The target was a bacterial gliding motility protein.

Target sequence: MLIDMAGNVIVTVDNGVKKRDMYSLAALAAANFGAMCSMAKIVGEDEFSLLFHKGQKENIYFSRVNDEFLLINIFNNDVTLGFLRLKMAQVIEELSSVLD

Starting minibinder sequence: GLSPEERNRRLESLLSIFFSEVSDSSSSFKKQKEFLYENVIDFFKKNGFTEEVNAILQLVENADDKDDLEYAFYAFEELIRRAAQ

Co-folded model of the target and the binder:
Amino acid sequence: MLIDMAGNVIVTVDNGVKKRDMYSLAALAAANFGAMCSMAKIVGEDEFSLLFHKGQKENIYFSRVNDEFLLINIFNNDVTLGFLRLKMAQVIEELSSVLD
Amino acid sequence: GLSPEERNRRLESLLSIFFSEVSDSSSSFKKQKEFLYENVIDFFKKNGFTEEVNAILQLVENADDKDDLEYAFYAFEELIRRAAQ
């Protein structure tokens, strides 16, 4: 799911999550990301390099695309975090080319 | 840069492809292992680091479960960071 920093949904892949649930998730994700950025600055970092929520069945990974956009991935435990991180770094590089 | 409308269309197209690759059954252990192997080879062609690359390729080849594969991905991420310094 691609969102802006205010929590507006820009692009989503609808894989069985209700659209209303995705809007709520986007708002919470943007707020969570902003709070984590503030926390990072308090401890002397510009941002945390890994923002990841591990669930029993599903996981959420946050990727900053740029100053305006955030990429949120929801994935099951068959996907390694390493695979997701490497794939998302490549995706962000391509997205950055499109964005500027 | 592109107009905002063109940018969003391009973003949507790219993300549809990548989300399908991450979110479905194509993310099997074997496919993730092959993906890592290919990326380590591409890194080597661009950057060298023969000894480090050989060590990582051995980690990938010998990986038998998700924990082994996670360690191999971690080792590669560390090499990328080192090369960026």

Binding was never measured; every structure and outcome described here is a computed prediction.

The first trial made the substitution V22T in the binder's first helix, and predicted binding to the target remained about the same. Valine had packed against target L84, whereas threonine only grazed target V79, F83 and L84. Threonine has the shape of valine with a hydroxyl in place of a methyl group, so this small nonpolar contact apparently contributed little. The starting design remained the incumbent, the best design so far and the basis for the next trial.

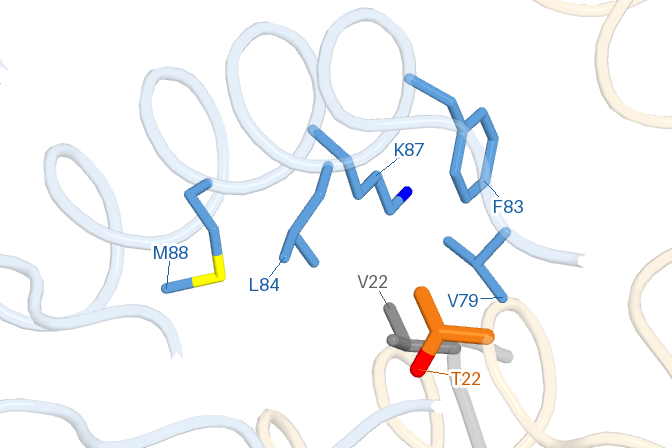
V22T beside target V79, F83 and L84, with the old side chain in gray, the new one in orange and target residues in blue. Here and below, any dashes link polar atoms that lie close in one sampled model; the description keeps to bonds found in a majority of the models.

Once F18M was made, the modelled interaction was preserved at about the level of the incumbent. The phenylalanine ring, also on the first helix, had rested on V91 and E94 of a target helix, and methionine kept only the contact with V91. A flexible nonpolar chain seemed an adequate replacement for the ring in this setting, but the substitution was not retained.

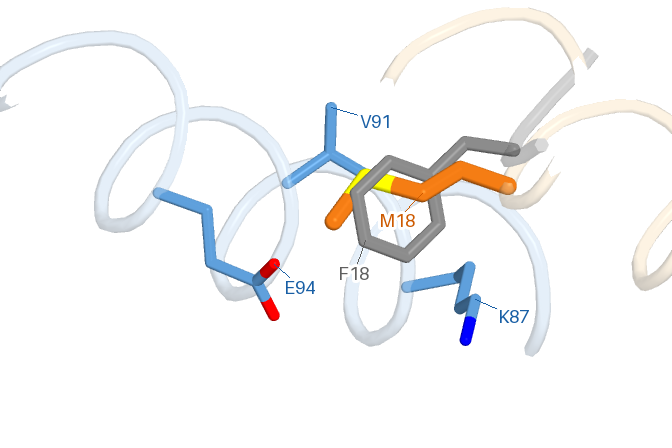
F18M with target K87, V91 and E94.

In terms of predicted binding, L15I/F19L/S27V/F73L made the binder far inferior to the incumbent. The variant could not be placed on the target with confidence, so its contacts were unknown. In the incumbent, binder L15 and F19 covered a nonpolar patch that included target L2, V11, V13 and L71, while binder F73, on the fourth helix, lay against target G82, F83 and L86. Binder S27 had been peripheral. Reshaping several hydrophobic side chains may have spoiled the fit, although this trial could not apportion the blame.

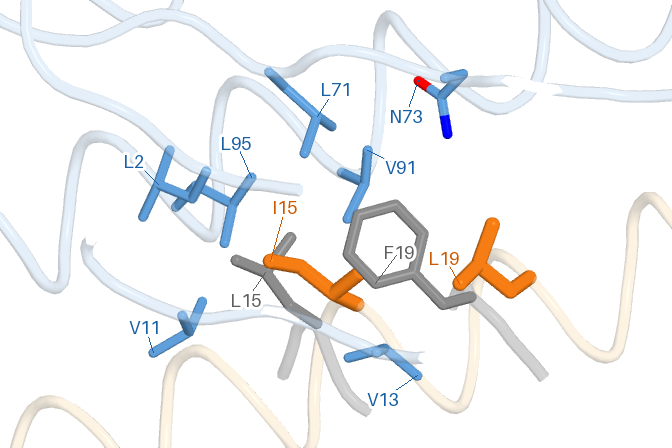
L15I and F19L with target L2, V11, V13, L71 and L95.

For the E70Y variant, binding was predicted to deteriorate sharply, and no reliable bound arrangement emerged. The glutamate, on the fourth helix, had packed against target T80 and L81 and formed hydrogen bonds to the backbone of L81 and G82. These residues begin a target helix, where exposed amide groups make good partners for a carboxylate. A bulky, neutral tyrosine presumably could not cap the helix in the same way.

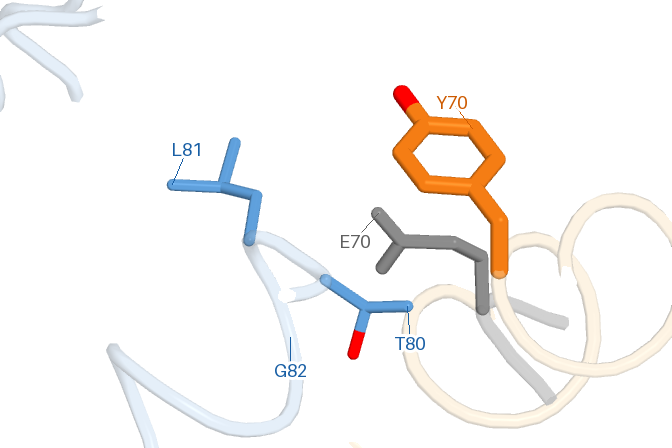
E70Y with target T80, L81 and G82.

Once E21R/S23R/F35L/E70D was introduced, the computed interaction was severely undermined, leaving the binder's position uncertain. Binder E21 had formed a salt bridge with target K87, and binder F35, on the second helix, had packed against target F83, L86, K87 and Q90. Binder S23 had no lasting contact. Charge reversal beside the lysine, loss of the aromatic ring and a shorter reach for the capping carboxylate were all plausible causes, and their effects could not be separated.

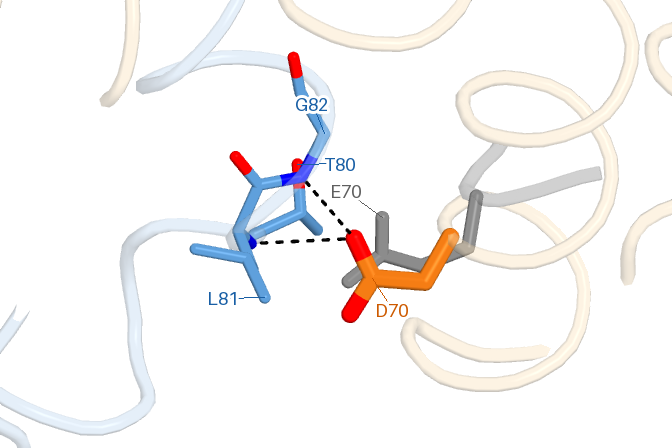
E70D with target T80, L81 and G82.

As a partner for the target, the L69A variant was predicted to be much poorer than the incumbent. The leucine, on the fourth helix, had only brushed target T80, and alanine made no steady contact. Farther away, binder L11 and L14 lost target L95, while other first-helix residues gained contacts. The local contacts did not explain so large an effect. The leucine may have supported the packing of the binder's own helices.

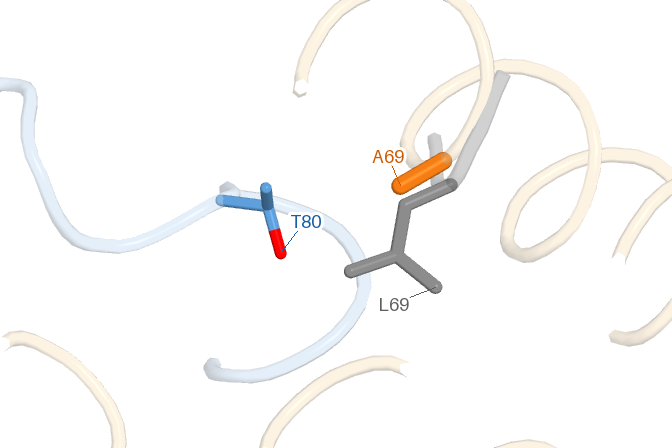
L69A with target T80.

For the F19A variant, predicted binding persisted essentially unchanged, and the incumbent was kept. Phenylalanine had reached target M1, V13 and L71, whereas alanine touched only V13. Since the whole ring could be removed at little cost, it was probably gaining less from this site than its size suggested.

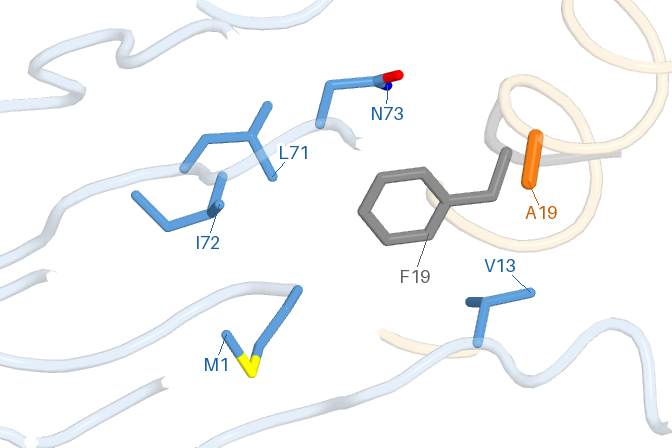
F19A with target M1, V13, L71 and N73.

With F19G/E21K/F35H/F73I in place, the modelled interaction was greatly weakened, and no dependable complex was obtained. Glycine tends to destabilize a helix, and lysine put a positive charge at the position that had paired with target K87. Histidine and isoleucine replaced the phenylalanines that had covered target F83 and L86 with a more polar and a smaller side chain, respectively. Any of these changes could have contributed.

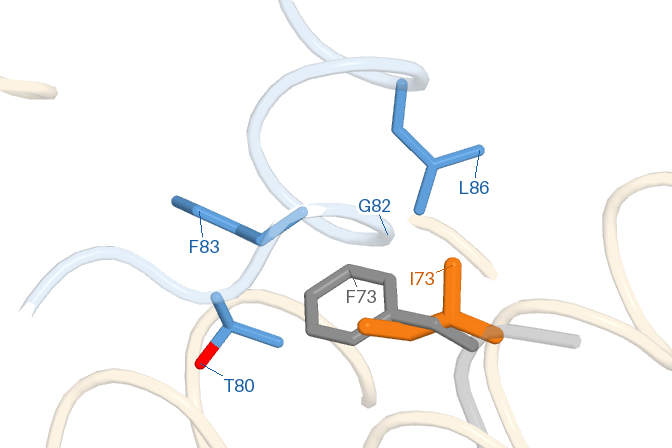
F73I with target T80, G82, F83 and L86.

In terms of expected binding, F73L alone left the binder far below the incumbent. The ring had lain over target G82, F83 and L86, and with leucine the binder had no well-defined placement. Because glycine lacks a side chain, target G82 presumably offered a flat surface that a broad ring covered better than a branched aliphatic group. This substitution was enough to account for the result of the third trial, although its companions there were not thereby shown to be harmless.

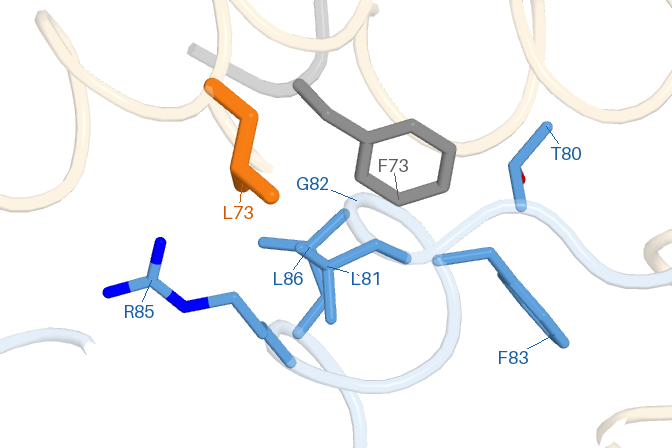
F73L with target G82, F83, R85 and L86.

For the E70S variant, computed binding deteriorated. The binder still sat on the target, but serine merely skimmed target T80 and made no hydrogen bonds to the backbone of L81 and G82. Taken with the larger loss for tyrosine, this suggested that a hydroxyl was no replacement for a carboxylate able to reach the end of the target helix, and that a small side chain was less disruptive than a bulky one.

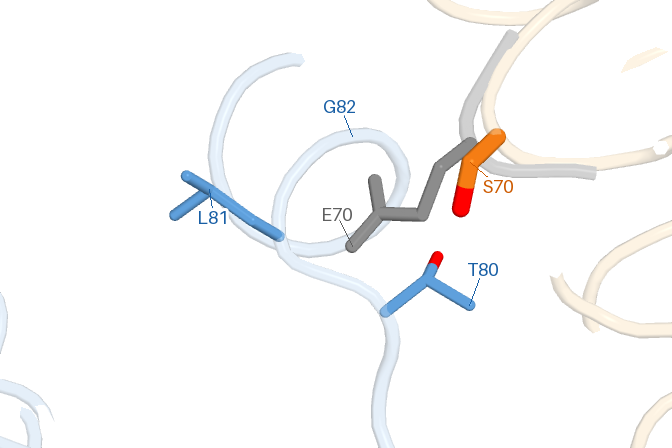
E70S with target T80, L81 and G82.

Once E12Q/L14F/S16E/I80R was made, the predicted interaction was strengthened. On the first helix, Q12 kept the contact with target V11 and added a hydrogen bond to the backbone of target T12. Binder F14 retained leucine's contacts with target E94 and L95 and extended to V98, while binder E16, like the serine before it, hardly met target V13. On the fourth helix, R80 reached target L86, where isoleucine had made no stable contact. Broader packing and the new hydrogen bond may both have helped, but no single substitution could be credited. This variant became the incumbent.

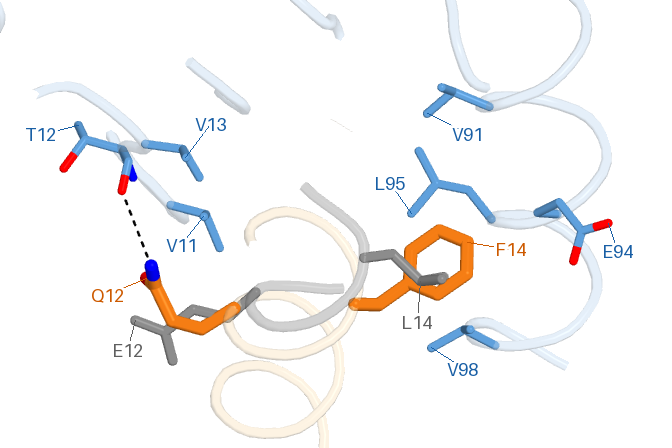
L14F and E12Q with target V11, T12, E94, L95 and V98.

In modelled binding, R80Y made the binder inferior to the new incumbent. Tyrosine failed to maintain arginine's contact with target L86, and binder F73 lost its contact with that leucine too. The long, flexible stem of arginine can act as a nonpolar surface, and it apparently reached a spot that neither a rigid ring nor the shorter isoleucine could. Arginine was retained.

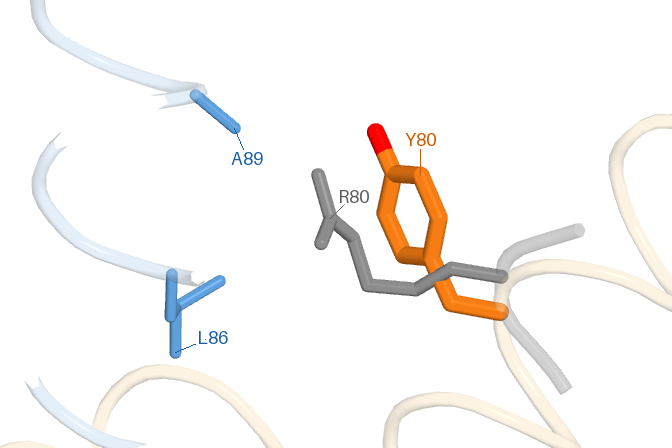
R80Y with target L86 and A89.

For the F19L/Q32I/N39H/E77S variant, predicted binding fell steeply. On the second helix, I32 still touched target F83 but lacked glutamine's hydrogen bonds to D78 and T80 in a target loop. Binder K66 also lost its hold on that loop. Binder S77 gave up the salt bridge with target R85, and binder L19 kept only target V13. Binder H39, by contrast, preserved asparagine's packing on target L86 and its hydrogen bond to Q90. The lost polar interactions offered a likely explanation, though none was tested alone.

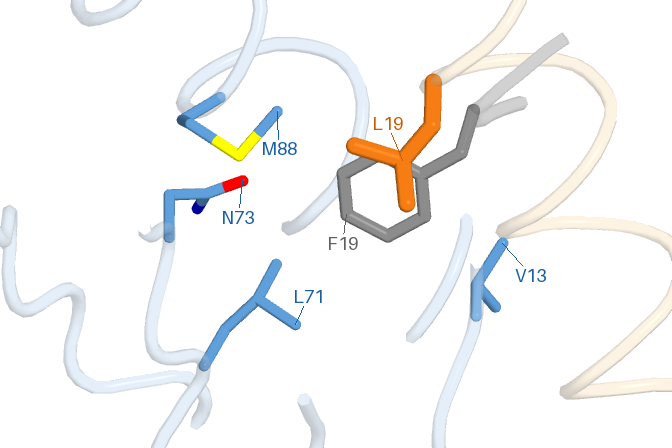
F19L with target V13, L71, N73 and M88.

After F19Y was introduced, the computed interaction grew stronger, and the variant became the incumbent. Tyrosine kept the ring's contacts with target V13, N73 and M88, gave up L71, and formed a hydrogen bond to N73 on a target strand. The gain came despite loss of the salt bridge between binder E21 and target K87. Alanine had earlier matched phenylalanine here, so the benefit probably arose from giving the asparagine a polar partner more than from hydrophobic bulk.

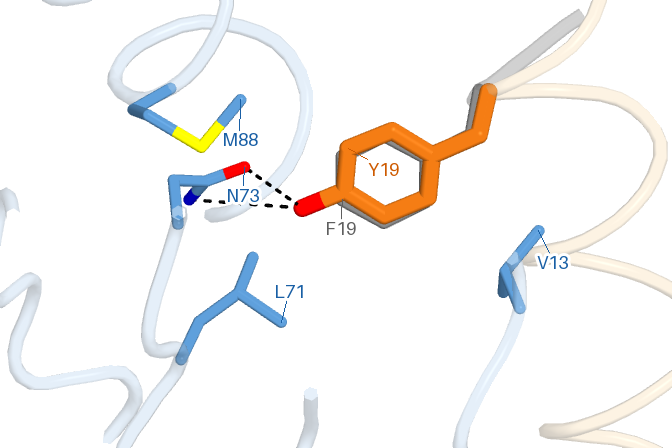
F19Y with target V13, L71, N73 and M88.

In terms of predicted binding, F18M, now made on the revised first helix, rendered the binder superior to the incumbent and was carried forward. Phenylalanine had been touching target K87, M88 and V91, and methionine touched only V91. Meanwhile, binder E21 recovered its salt bridge with target K87, and binder F14 shifted from target V91 to V98. The same substitution had been neutral in the starting design. With aromatic residues now at both binder positions 14 and 19, a slimmer chain between them may have let its neighbors settle more favorably.

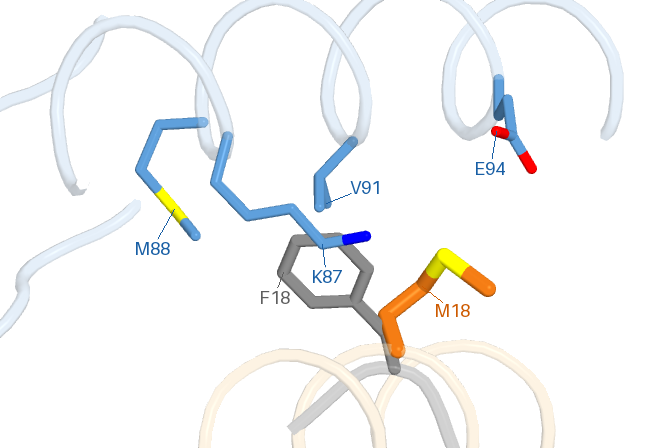
F18M with target K87, M88, V91 and E94.

For the F35Y variant, binding was predicted to decline, and phenylalanine was kept. Tyrosine preserved the packing against target F83, L86 and K87 and added a hydrogen bond to Q90, so the contacts did not explain the loss. One possibility was that stripping water from the hydroxyl cost more than the new bond returned.

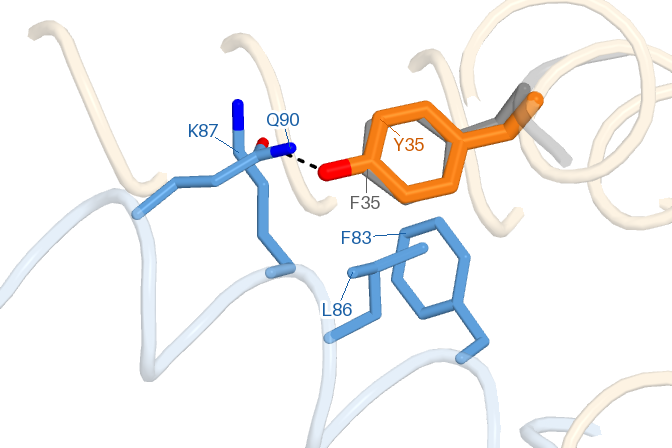
F35Y with target F83, L86, K87 and Q90.

The best design overall carried E12Q/L14F/S16E/F18M/F19Y/I80R. It was predicted to bind far better than the starting design, with a confidently modelled interface.

Final sequence: GLSPEERNRRLQSFLEIMYSEVSDSSSSFKKQKEFLYENVIDFFKKNGFTEEVNAILQLVENADDKDDLEYAFYAFEELRRRAAQ

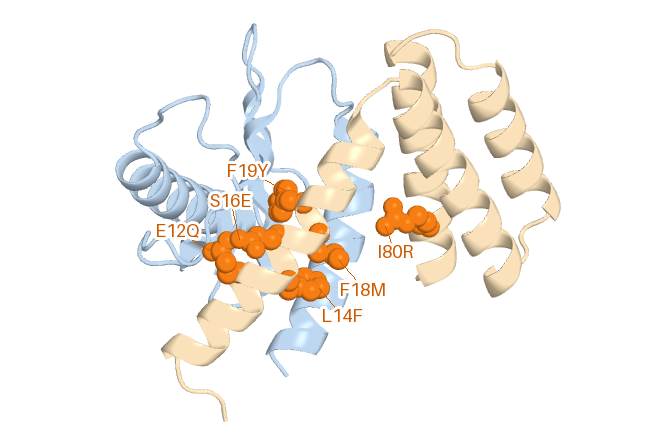
The final complex, with the target in pale blue, the binder in pale orange and the side chains that differ from the start as orange spheres.

The predictions favored a binder that gripped the start of the target's L81–V91 helical stretch and the loop before it. This called for glutamate at binder position 70 to cap the backbone, phenylalanines at 73 and 35 to cover target F83 and L86, and arginine at 80 to reach L86. Leucine was preferred to alanine at binder position 69 despite scant contact. Binder Q32, E21 and E77 supplied hydrogen bonds and salt bridges, although they were changed only in combinations.

Along the binder's first helix, the predictions favored tyrosine at 19 as a partner for target N73 and, in that setting, flexible methionine at 18. Glutamine at 12 and phenylalanine at 14 were supported only as part of a group. The substitutions to avoid were those that removed the carboxylate at binder position 70, exchanged the ring at 73 for a branched chain, truncated the leucine at 69, or placed tyrosine at 35 or 80.